A glutamate in a loop beside a helix stood out in the site examined here on a DUF86 domain-containing protein from an unclassified Devosia. The binder was an antibody Fv, with residues numbered sequentially along each chain rather than by an antibody convention. All structures and effects on binding described here came from a structure prediction model, and none was measured in a laboratory.

Target sequence: MIDERLAVYLDVMKDASAHAMAFVEGLSKDEFLRDEKTKAAVAMCFIRIGEGTARIEQRLPDFIAGHPDWPWNEIRAMRNRSAHDYEQLNFDTIWVTLHTSVPRLYALIDALGPLDPRDHSGS

Starting design: VH: QVQLQQSGAELVKPGASVKLSCTPSGFNSKLFVAQWVKQRPEQGLEWIGRISPLIDDAKYDPKFQGKATITADTSSNTAYLQLSSLTSEDTAVYYCASRDFYPGLSGGLAYWGQGTTVTVSS VL: DIEMTQSPSSLGVSVGEKVTMSCKSSQNLSDDSDGINYLAWYQQKPGQSPKLLIYWASTRDSGVPDRFTGTGSGTDFTLTISSVKAEDLAVYYCQQNYGGPLTFGAGTKLELK

Structure prediction before any mutation:
């Protein structure tokens, strides 16, 4: 049974992960680095993932402790990488993260199954 | 079992238009990106373009701009290929293909539909 | 567009023979930061859809027999079949996934002598 708050935070993180991957689908790294619109879109996705993680850490720390194999340090760092001045972001590192931690995070959340806050609702 | 289900064969006249569809089944992922590939009889493979139904963002090979229009229905995860002003050069099998979701996200086109044959005859 | 050139256009082979085919790209398909070569190989038998064999130049897709080996880097790539079986008679396509419009080679047709 998933806490209603946890379900909301994880759903936002999963959606942001899916969008980030969709935005870069079919791009080379060089194309990504030259694409200012896509870079801005990915940066916003990273902020959303990091904010979800921060809320889980603050309000539901037992979930973090119970899932030590999840890439929490990388997820937290996504927010920090994108919270600074846009011109100072390291998009080489973001590119690597898009192809490593982001797909892994999506898969980990997807494996938990349905995240409906009302998963035992009779509606 | 992942499958890409394509619409049925089309027999059309020169100058007409046709709209082909591709729908994924056997998985429940928003990561589907439909790639459209043309193969004329006894010829090789030509990439037409692709779309992510999630973000509704189509991209094309410049050779097909004006000929092909790629759209998607985000709610059904269905991709469409419309071909306009058909000529005999458009007679071909049209494939829908997609990458593996995980761990092969940046790999090759792991999933292929059965193909839709379009025949343009006068 | 990145141009992909395959050679030879066709090969006559006997069952059990070792076969090598070439794929060359008009530009480097590797990414300096990850070292990945964005090159895929496909097999297409008559009347069938293409089937992915190799991605990232040398990684076999799930279920692909070990007799299929992809090698090469940068602009020069090779597909090798160590001992051809009758079921391997097909057209083989390389395809770059590095960037821009995805492009395929013209194919190498593997035929029985």
């Amino acid at each position: 049974m998933i806490d209603e708050r946890l379900a909301v935070y994880l759903d936002v993180m999963k959606d942001a992960s899916a969008h980030a991957m969709a935005f870069v689908e079919g791009l080379s790294k060089d194309e990504f680095l030259r694409d200012e619109k896509t870079k801005a879109a990915v940066a916003m996705c990273f902020i959303r993932i990091g904010e979800g993680t921060a809320r889980i850490e603050q309000r539901l720390p037992d979930f973090i402790a119970g899932h030590p194999d999840w890439p929490w340090n990388e997820i937290r760092a996504m927010r920090n990488r994108s919270a600074h001045d846009y011109e100072q972001l390291n998009f080489d590192t973001i590119w690597v993260t898009l192809h490593t931690s982001v797909p892994r995070l999506y898969a980990l959340i997807d494996a938990l199954g349905p995240l409906d806050p009302r998963d035992h609702s009779g509606s | 079992q992942v499958q890409l289900q394509q619409s049925g064969a089309e027999l059309v006249k020169p100058g007409a238009s046709v709209k082909l569809s591709c729908t994924p089944s056997g998985f429940n992922s928003k990561l589907f990106v439909a790639q459209w590939v043309k193969q004329r009889p006894e010829q090789g493979l030509e990439w037409i373009g692709r779309i992510s139904p999630l973000i509704d963002d189509a991209k094309y090979d410049p050779k097909f701009q004006g000929k092909a229009t790629i759209t998607a229905d985000t709610s059904s995860n269905t991709a469409y290929l419309q071909l306009s002003s058909l000529t005999s050069e458009d007679t071909a099998v049209y494939y829908c293909a997609s990458r593996d979701f995980y761990p092969g996200l940046s790999g090759g086109l792991a999933y292929w539909g059965q193909g839709t044959t379009v025949t343009v005859s006068s | 567009d990145i141009e992909m050139t395959q050679s030879p256009s066709s090969l006559g082979v006997s069952v059990g023979e070792k076969v090598t085919m070439s794929c060359k790209s008009s530009q480097n398909l590797s990414d300096d930061s990850d070292g990945i070569n964005y090159l895929a190989w496909y097999q297409q038998k008559p009347g069938q859809s293409p089937k992915l064999l190799i991605y990232w130049a040398s990684t076999r897709d799930s279920g692909v027999p070990d007799r299929f080996t992809g090698t090469g880097s940068g602009t020069d790539f090779t597909l090798t079949i160590s001992s051809v079986k009758a079921e391997d008679l097909a057209v083989y396509y390389c395809q770059q996934n590095y960037g821009g419009p995805l492009t395929f080679g013209a194919g190498t047709k593997l035929e029985l002598k």

In the starting model, that glutamate, target Glu25, was surrounded by heavy-chain Val33, Gln35, Arg50 and Arg99. Heavy-chain Leu54 and Ile55 lay along the adjoining target helix at Ala18, His19, Ala22 and Phe23, while CDR-H3 reached target Met21, Pro103 and Ala107. The light chain met the target around Ser28 and Glu31. Each mutant was built on, and compared with, the best design so far, called the reference.

The first mutant, heavy-chain Arg99Asn, replaced a CDR-H3 arginine that lay against target Glu25 and formed a salt bridge with it. The prediction placed it below the reference. No reliable binding pose emerged. Asparagine is shorter and uncharged, so the loss of the ion pair was the likely cause.

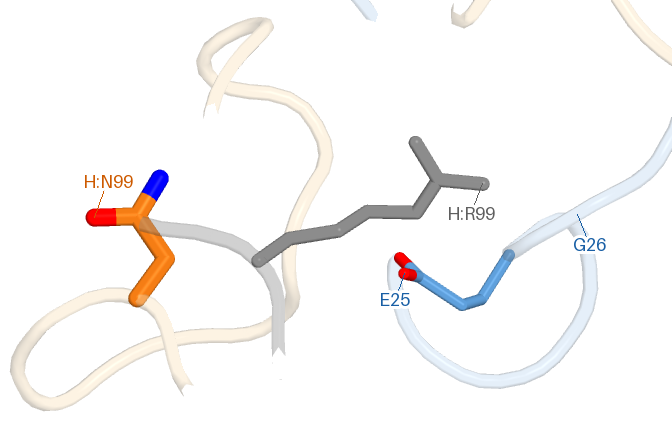
Heavy-chain Arg99Asn near target Glu25 and Gly26, with the old side chain gray, the new one orange and target residues blue, as in all close-ups. Throughout, dashed lines are the polar contacts of just the one model drawn; the description keeps to bonds found in a majority of the models.

Heavy-chain Leu54Arg altered a CDR-H2 residue that rested on target Ala18 and His19. As a result of the change, predicted affinity decreased, and the model could not place the binder with confidence. A long, charged side chain was probably a poor substitute for leucine against an alanine methyl group and a histidine ring.

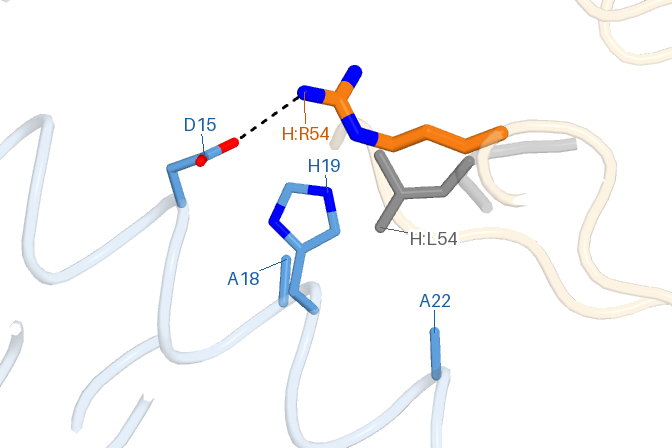
Heavy-chain Leu54Arg with target Asp15, Ala18, His19 and Ala22.

Heavy-chain Tyr102Asp was combined with light-chain Tyr98Phe. The heavy-chain tyrosine had contacted target Pro103 and Ala107, and the light-chain tyrosine target Ser28. There was reason to expect weaker binding from this pair, and its pose was uncertain. A carboxylate on a nonpolar patch could have been costly, as could the loss of a hydroxyl near a polar loop, but the two effects were not separated.

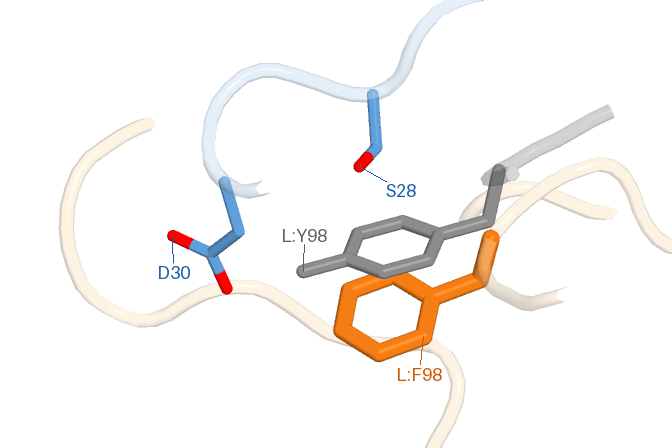
Light-chain Tyr98Phe, laid onto the reference pose, with target Ser28 and Asp30.

Heavy-chain Val33Ile lengthened a CDR-H1 side chain that leaned on target Glu25. The mutant was predicted to be on par with the reference and was not retained. Isoleucine kept the Glu25 contact. Heavy-chain Ser29 and the backbone of heavy-chain Lys30 gained hydrogen bonds to target Tyr106, while heavy-chain Leu31 left target Ala18 and heavy-chain Leu105 left target Met21. These gains and losses may have cancelled.

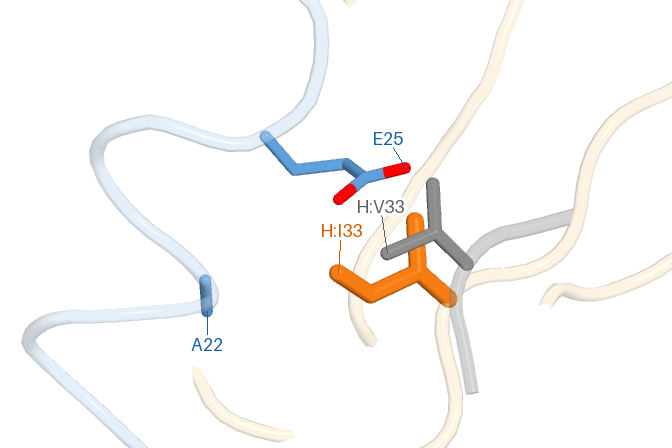
Heavy-chain Val33Ile with target Ala22 and Glu25.

Heavy-chain Ser52Thr added a methyl group to a CDR-H2 serine that only grazed target Ala22. Modelled target engagement improved greatly, and this mutant became the reference. Threonine sat firmly against Ala22, and heavy-chain Tyr102 gained contact with target Arg104, although the hydrogen bond from heavy-chain Gln35 to target Glu25 disappeared. The methyl group probably filled a small gap over the alanine without crowding its neighbors.

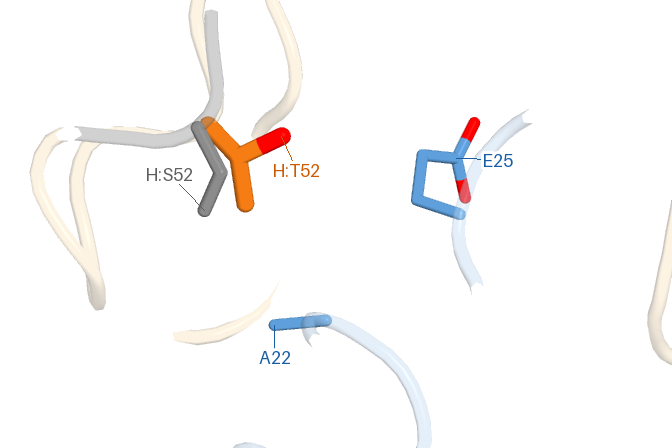
Heavy-chain Ser52Thr with target Ala22 and Glu25.

On this Thr52 background, heavy-chain Leu54Lys replaced the leucine covering target Ala18 and His19. The mutant was predicted to bind far worse, and it had no dependable pose. As with arginine, a flexible, positively charged side chain seemed unable to stand in for compact nonpolar packing, even with target Asp15 nearby.

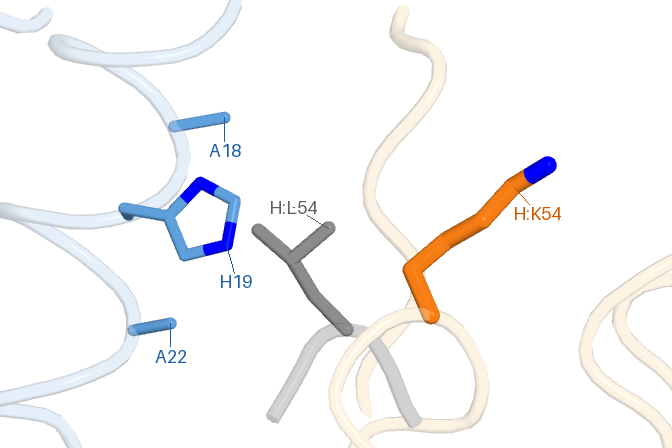
Heavy-chain Leu54Lys, laid onto the reference pose, with target Ala18, His19 and Ala22.

Heavy-chain Leu54Tyr put an aromatic ring at the same contact with target Ala18 and His19. The model ranked it far below the reference and again settled on no clear arrangement. Because tyrosine is uncharged, charge alone could not account for the results at this position. The size and shape of leucine probably mattered too.

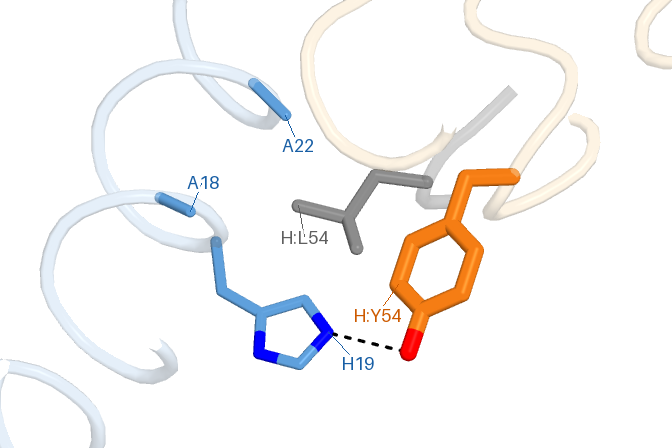
Heavy-chain Leu54Tyr with target Ala18, His19 and Ala22.

Heavy-chain Thr52Arg was tested together with light-chain Ser33Tyr. The threonine had rested on target Ala22, and the CDR-L1 serine had lain against target Lys29 and hydrogen-bonded to it. With both changes, computed affinity fell sharply, and the binder could not be positioned reliably. Each change put a large side chain where a small one had fitted closely, so either or both could have caused crowding.

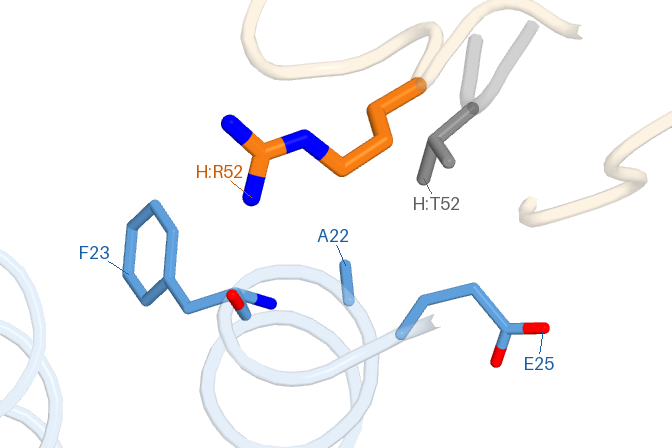
Heavy-chain Thr52Arg, laid onto the reference pose, with target Ala22, Phe23 and Glu25.

Heavy-chain Lys30Asp reversed the charge of a CDR-H1 residue that formed a salt bridge with target Asp15. Binding was expected to be much weaker, and the predicted pose was unreliable. The likeliest explanation was that an attractive pair had been replaced by neighboring carboxylates that repelled each other.

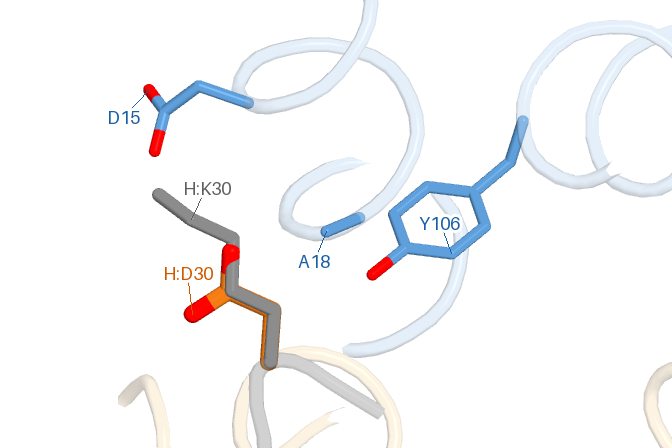
Heavy-chain Lys30Asp with target Asp15, Ala18 and Tyr106.

Heavy-chain Pro103His changed a CDR-H3 proline that made only marginal contact with target His99. The prediction indicated a poorer binder than the reference. The histidine found no consistent partner on the target. Neighboring heavy-chain Tyr102 moved from target Pro103 and Arg104 to Ala107, and light-chain Asp31 gained a salt bridge with target Lys29. Proline restricts the backbone, so it may have contributed by shaping the loop.

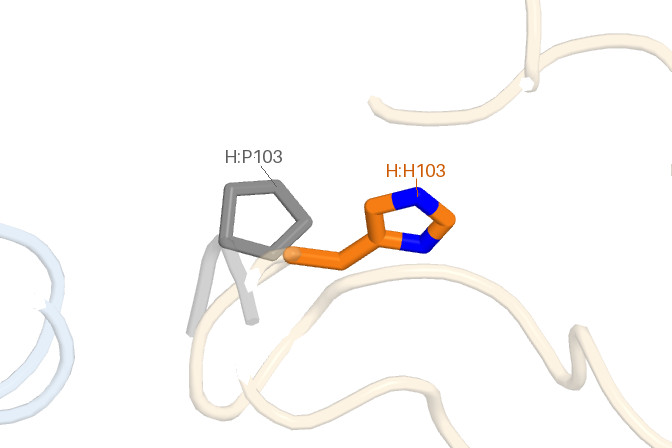
Heavy-chain Pro103His, with no target residue close enough to be drawn.

Heavy-chain Arg99Ile and light-chain Tyr98Asp together replaced the salt-bridge partner of target Glu25 and the ring on target Ser28. Predicted engagement was greatly reduced, with no trustworthy pose. Isoleucine cannot pair with a carboxylate, which agreed with the Arg99Asn result. However, the new light-chain aspartate could also have been repelled by target Asp30, and the share of each change remained unknown.

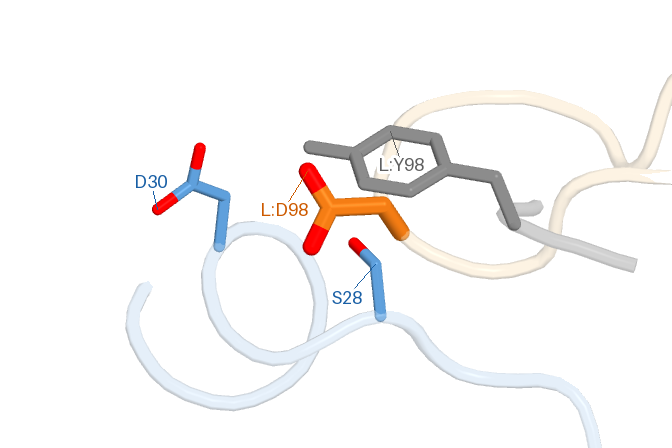
Light-chain Tyr98Asp with target Ser28 and Asp30.

Heavy-chain Ser106Arg extended a CDR-H3 residue that had no persistent contact with the target. The mutant was predicted to bind far better and became the reference, now carrying Thr52 and Arg106. The arginine only brushed target Leu27, Ser28 and Trp95, and heavy-chain Tyr102 regained target Ala107. Its length apparently let it reach surface that serine could not, but such light contacts did not fully explain so large a gain.

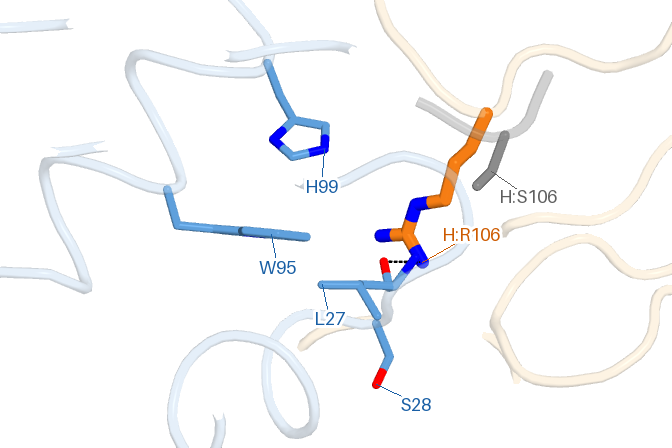
Heavy-chain Ser106Arg with target Leu27, Ser28, Trp95 and His99.

Heavy-chain Thr52Lys and Leu54Tyr jointly replaced the side chains lying on target Ala22 and on target Ala18 and His19, respectively. The calculation put this mutant below the reference. The binder shifted on the target. Lys52 lay against target Glu25 and hydrogen-bonded to the backbone of target Phe23 and Glu25, while Tyr54 moved onto target Ala22 and Phe23 and hydrogen-bonded to the Ala22 backbone.

In the shifted pose, heavy-chain Leu31 exchanged target Tyr106 for Ala22, and heavy-chain Arg106 settled on target Ser28. Heavy-chain Lys30 lost both its salt bridge with target Asp15 and its contact with target Ala18. The larger side chains seemed to be accommodated only by displacing the binder, at a cost that the new hydrogen bonds did not repay.

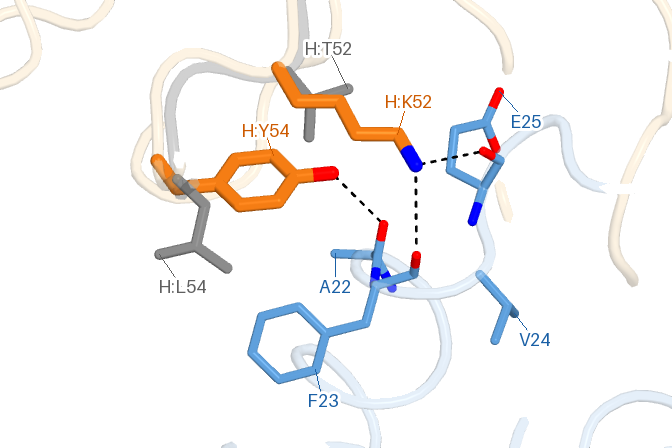
Heavy-chain Thr52Lys and Leu54Tyr, with the old binder laid onto the new pose, beside target Ala22, Phe23, Val24 and Glu25.

Heavy-chain Ile55Gly removed the side chain that covered target Ala22 and Phe23. Predicted affinity dropped steeply as a result. Glycine made no lasting contact, and heavy-chain Lys30 and Leu54 both lost target Ala18. New contacts from heavy-chain Val33 to target Ala22 and heavy-chain Leu105 to target Leu98 did not compensate, nor did the restored hydrogen bond from heavy-chain Gln35 to target Glu25. Isoleucine probably both buried a nonpolar patch and steadied CDR-H2.

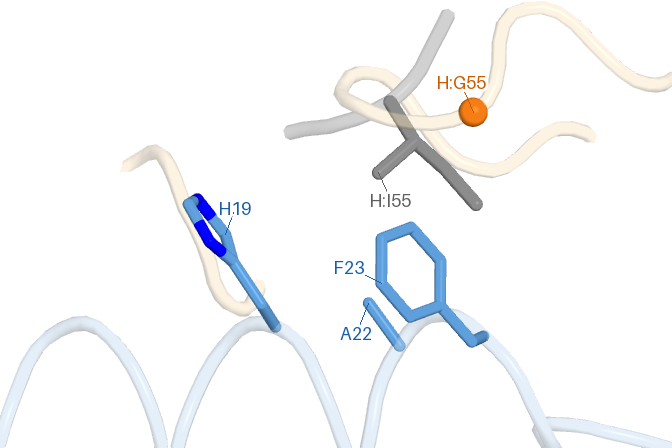
Heavy-chain Ile55Gly with target His19, Ala22 and Phe23.

Heavy-chain Leu105Phe was paired with light-chain Asp34Ile. The leucine had contacted target Met21 and His99, whereas the CDR-L1 aspartate had no regular partner on the target. The model gave reason to expect stronger binding, and the mutant became the reference, with both changes added to Thr52 and Arg106.

Phe105 kept the leucine's contacts and also reached target Val24 and Pro103, while Ile34 lay against target Val96 and His99. Hydrogen bonds appeared from heavy-chain Arg106 to target His99, from light-chain Asp31 to target Trp95 and from light-chain Ser33 to target Lys29. Broader nonpolar burial was a plausible cause, although neither change was tested alone.

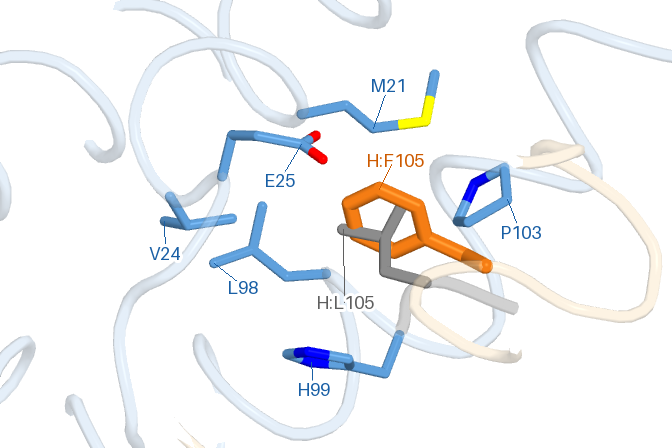
Heavy-chain Leu105Phe with target Met21, Val24, Glu25, Leu98, His99 and Pro103.

Heavy-chain Tyr102Val shortened a residue that spanned target Pro103, Arg104 and Ala107. The mutant was computed to be about as good a binder as the reference, which stayed unchanged. Valine retained only the Ala107 contact. The ring therefore appeared dispensable in this background, where a small nonpolar side chain sufficed.

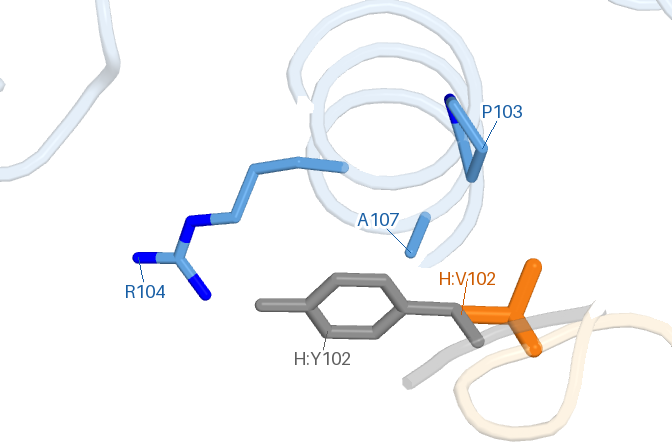
Heavy-chain Tyr102Val with target Pro103, Arg104 and Ala107.

Heavy-chain Ile55Met substituted an unbranched side chain for the isoleucine on target Ala22 and Phe23. Modelled engagement was reduced relative to the reference. Methionine touched the same residues, so the contacts did not explain the decline. Together with the glycine result, it suggested that the branched, less flexible shape of isoleucine mattered.

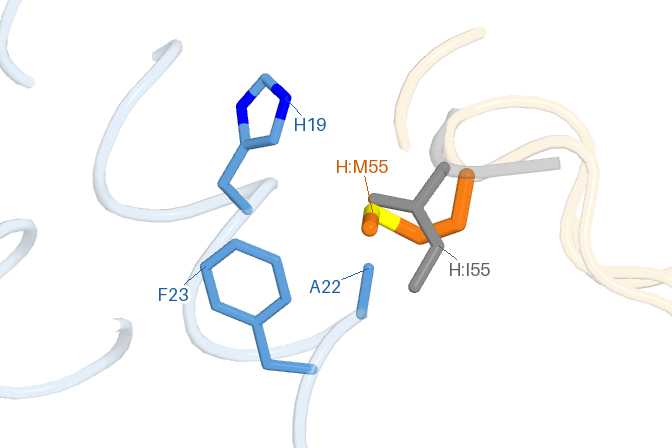
Heavy-chain Ile55Met with target His19, Ala22 and Phe23.

The best design overall carried heavy-chain Ser52Thr, Leu105Phe and Ser106Arg with light-chain Asp34Ile. It was predicted to bind far better than the starting design, and its interface was modelled with confidence. In that model, heavy-chain Arg106 hydrogen-bonded to target His99 and to the backbone of target Leu27.

Final design: VH: QVQLQQSGAELVKPGASVKLSCTPSGFNSKLFVAQWVKQRPEQGLEWIGRITPLIDDAKYDPKFQGKATITADTSSNTAYLQLSSLTSEDTAVYYCASRDFYPGFRGGLAYWGQGTTVTVSS VL: DIEMTQSPSSLGVSVGEKVTMSCKSSQNLSDDSIGINYLAWYQQKPGQSPKLLIYWASTRDSGVPDRFTGTGSGTDFTLTISSVKAEDLAVYYCQQNYGGPLTFGAGTKLELK

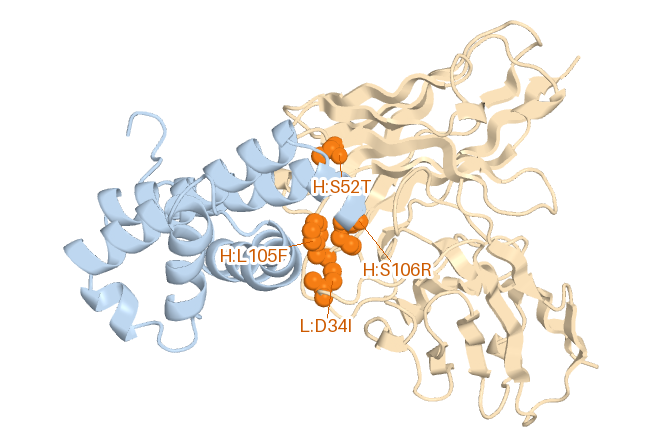
The whole final complex, with the target pale blue, the binder pale orange and the side chains that differ from the start shown as orange spheres.

Taken together, the predictions favored positive partners for the acidic residues of the site: heavy-chain Arg99 for target Glu25 and heavy-chain Lys30 for target Asp15. Along the target helix from Ala18 to Phe23, they favored compact, branched side chains, namely heavy-chain Thr52, Leu54 and Ile55. They also favored a long arginine at heavy-chain position 106 and, as a pair, hydrophobic heavy-chain Phe105 and light-chain Ile34 over target Met21, Val24, Val96, His99 and Pro103. Heavy-chain position 33 accepted valine or isoleucine, and position 102 tyrosine or valine.

The predictions argued against removing either heavy-chain salt bridge, placing long charged or aromatic side chains at heavy-chain positions 52 and 54, or replacing heavy-chain Ile55 or Pro103 with the more flexible residues tried. Light-chain Ser33 and Tyr98 were changed only alongside other residues, so the case for keeping them was less certain. Overall, the modelled site preferred a binder that kept its charge pairs and filled nearby gaps without pushing CDR-H2 out of its close fit on the helix.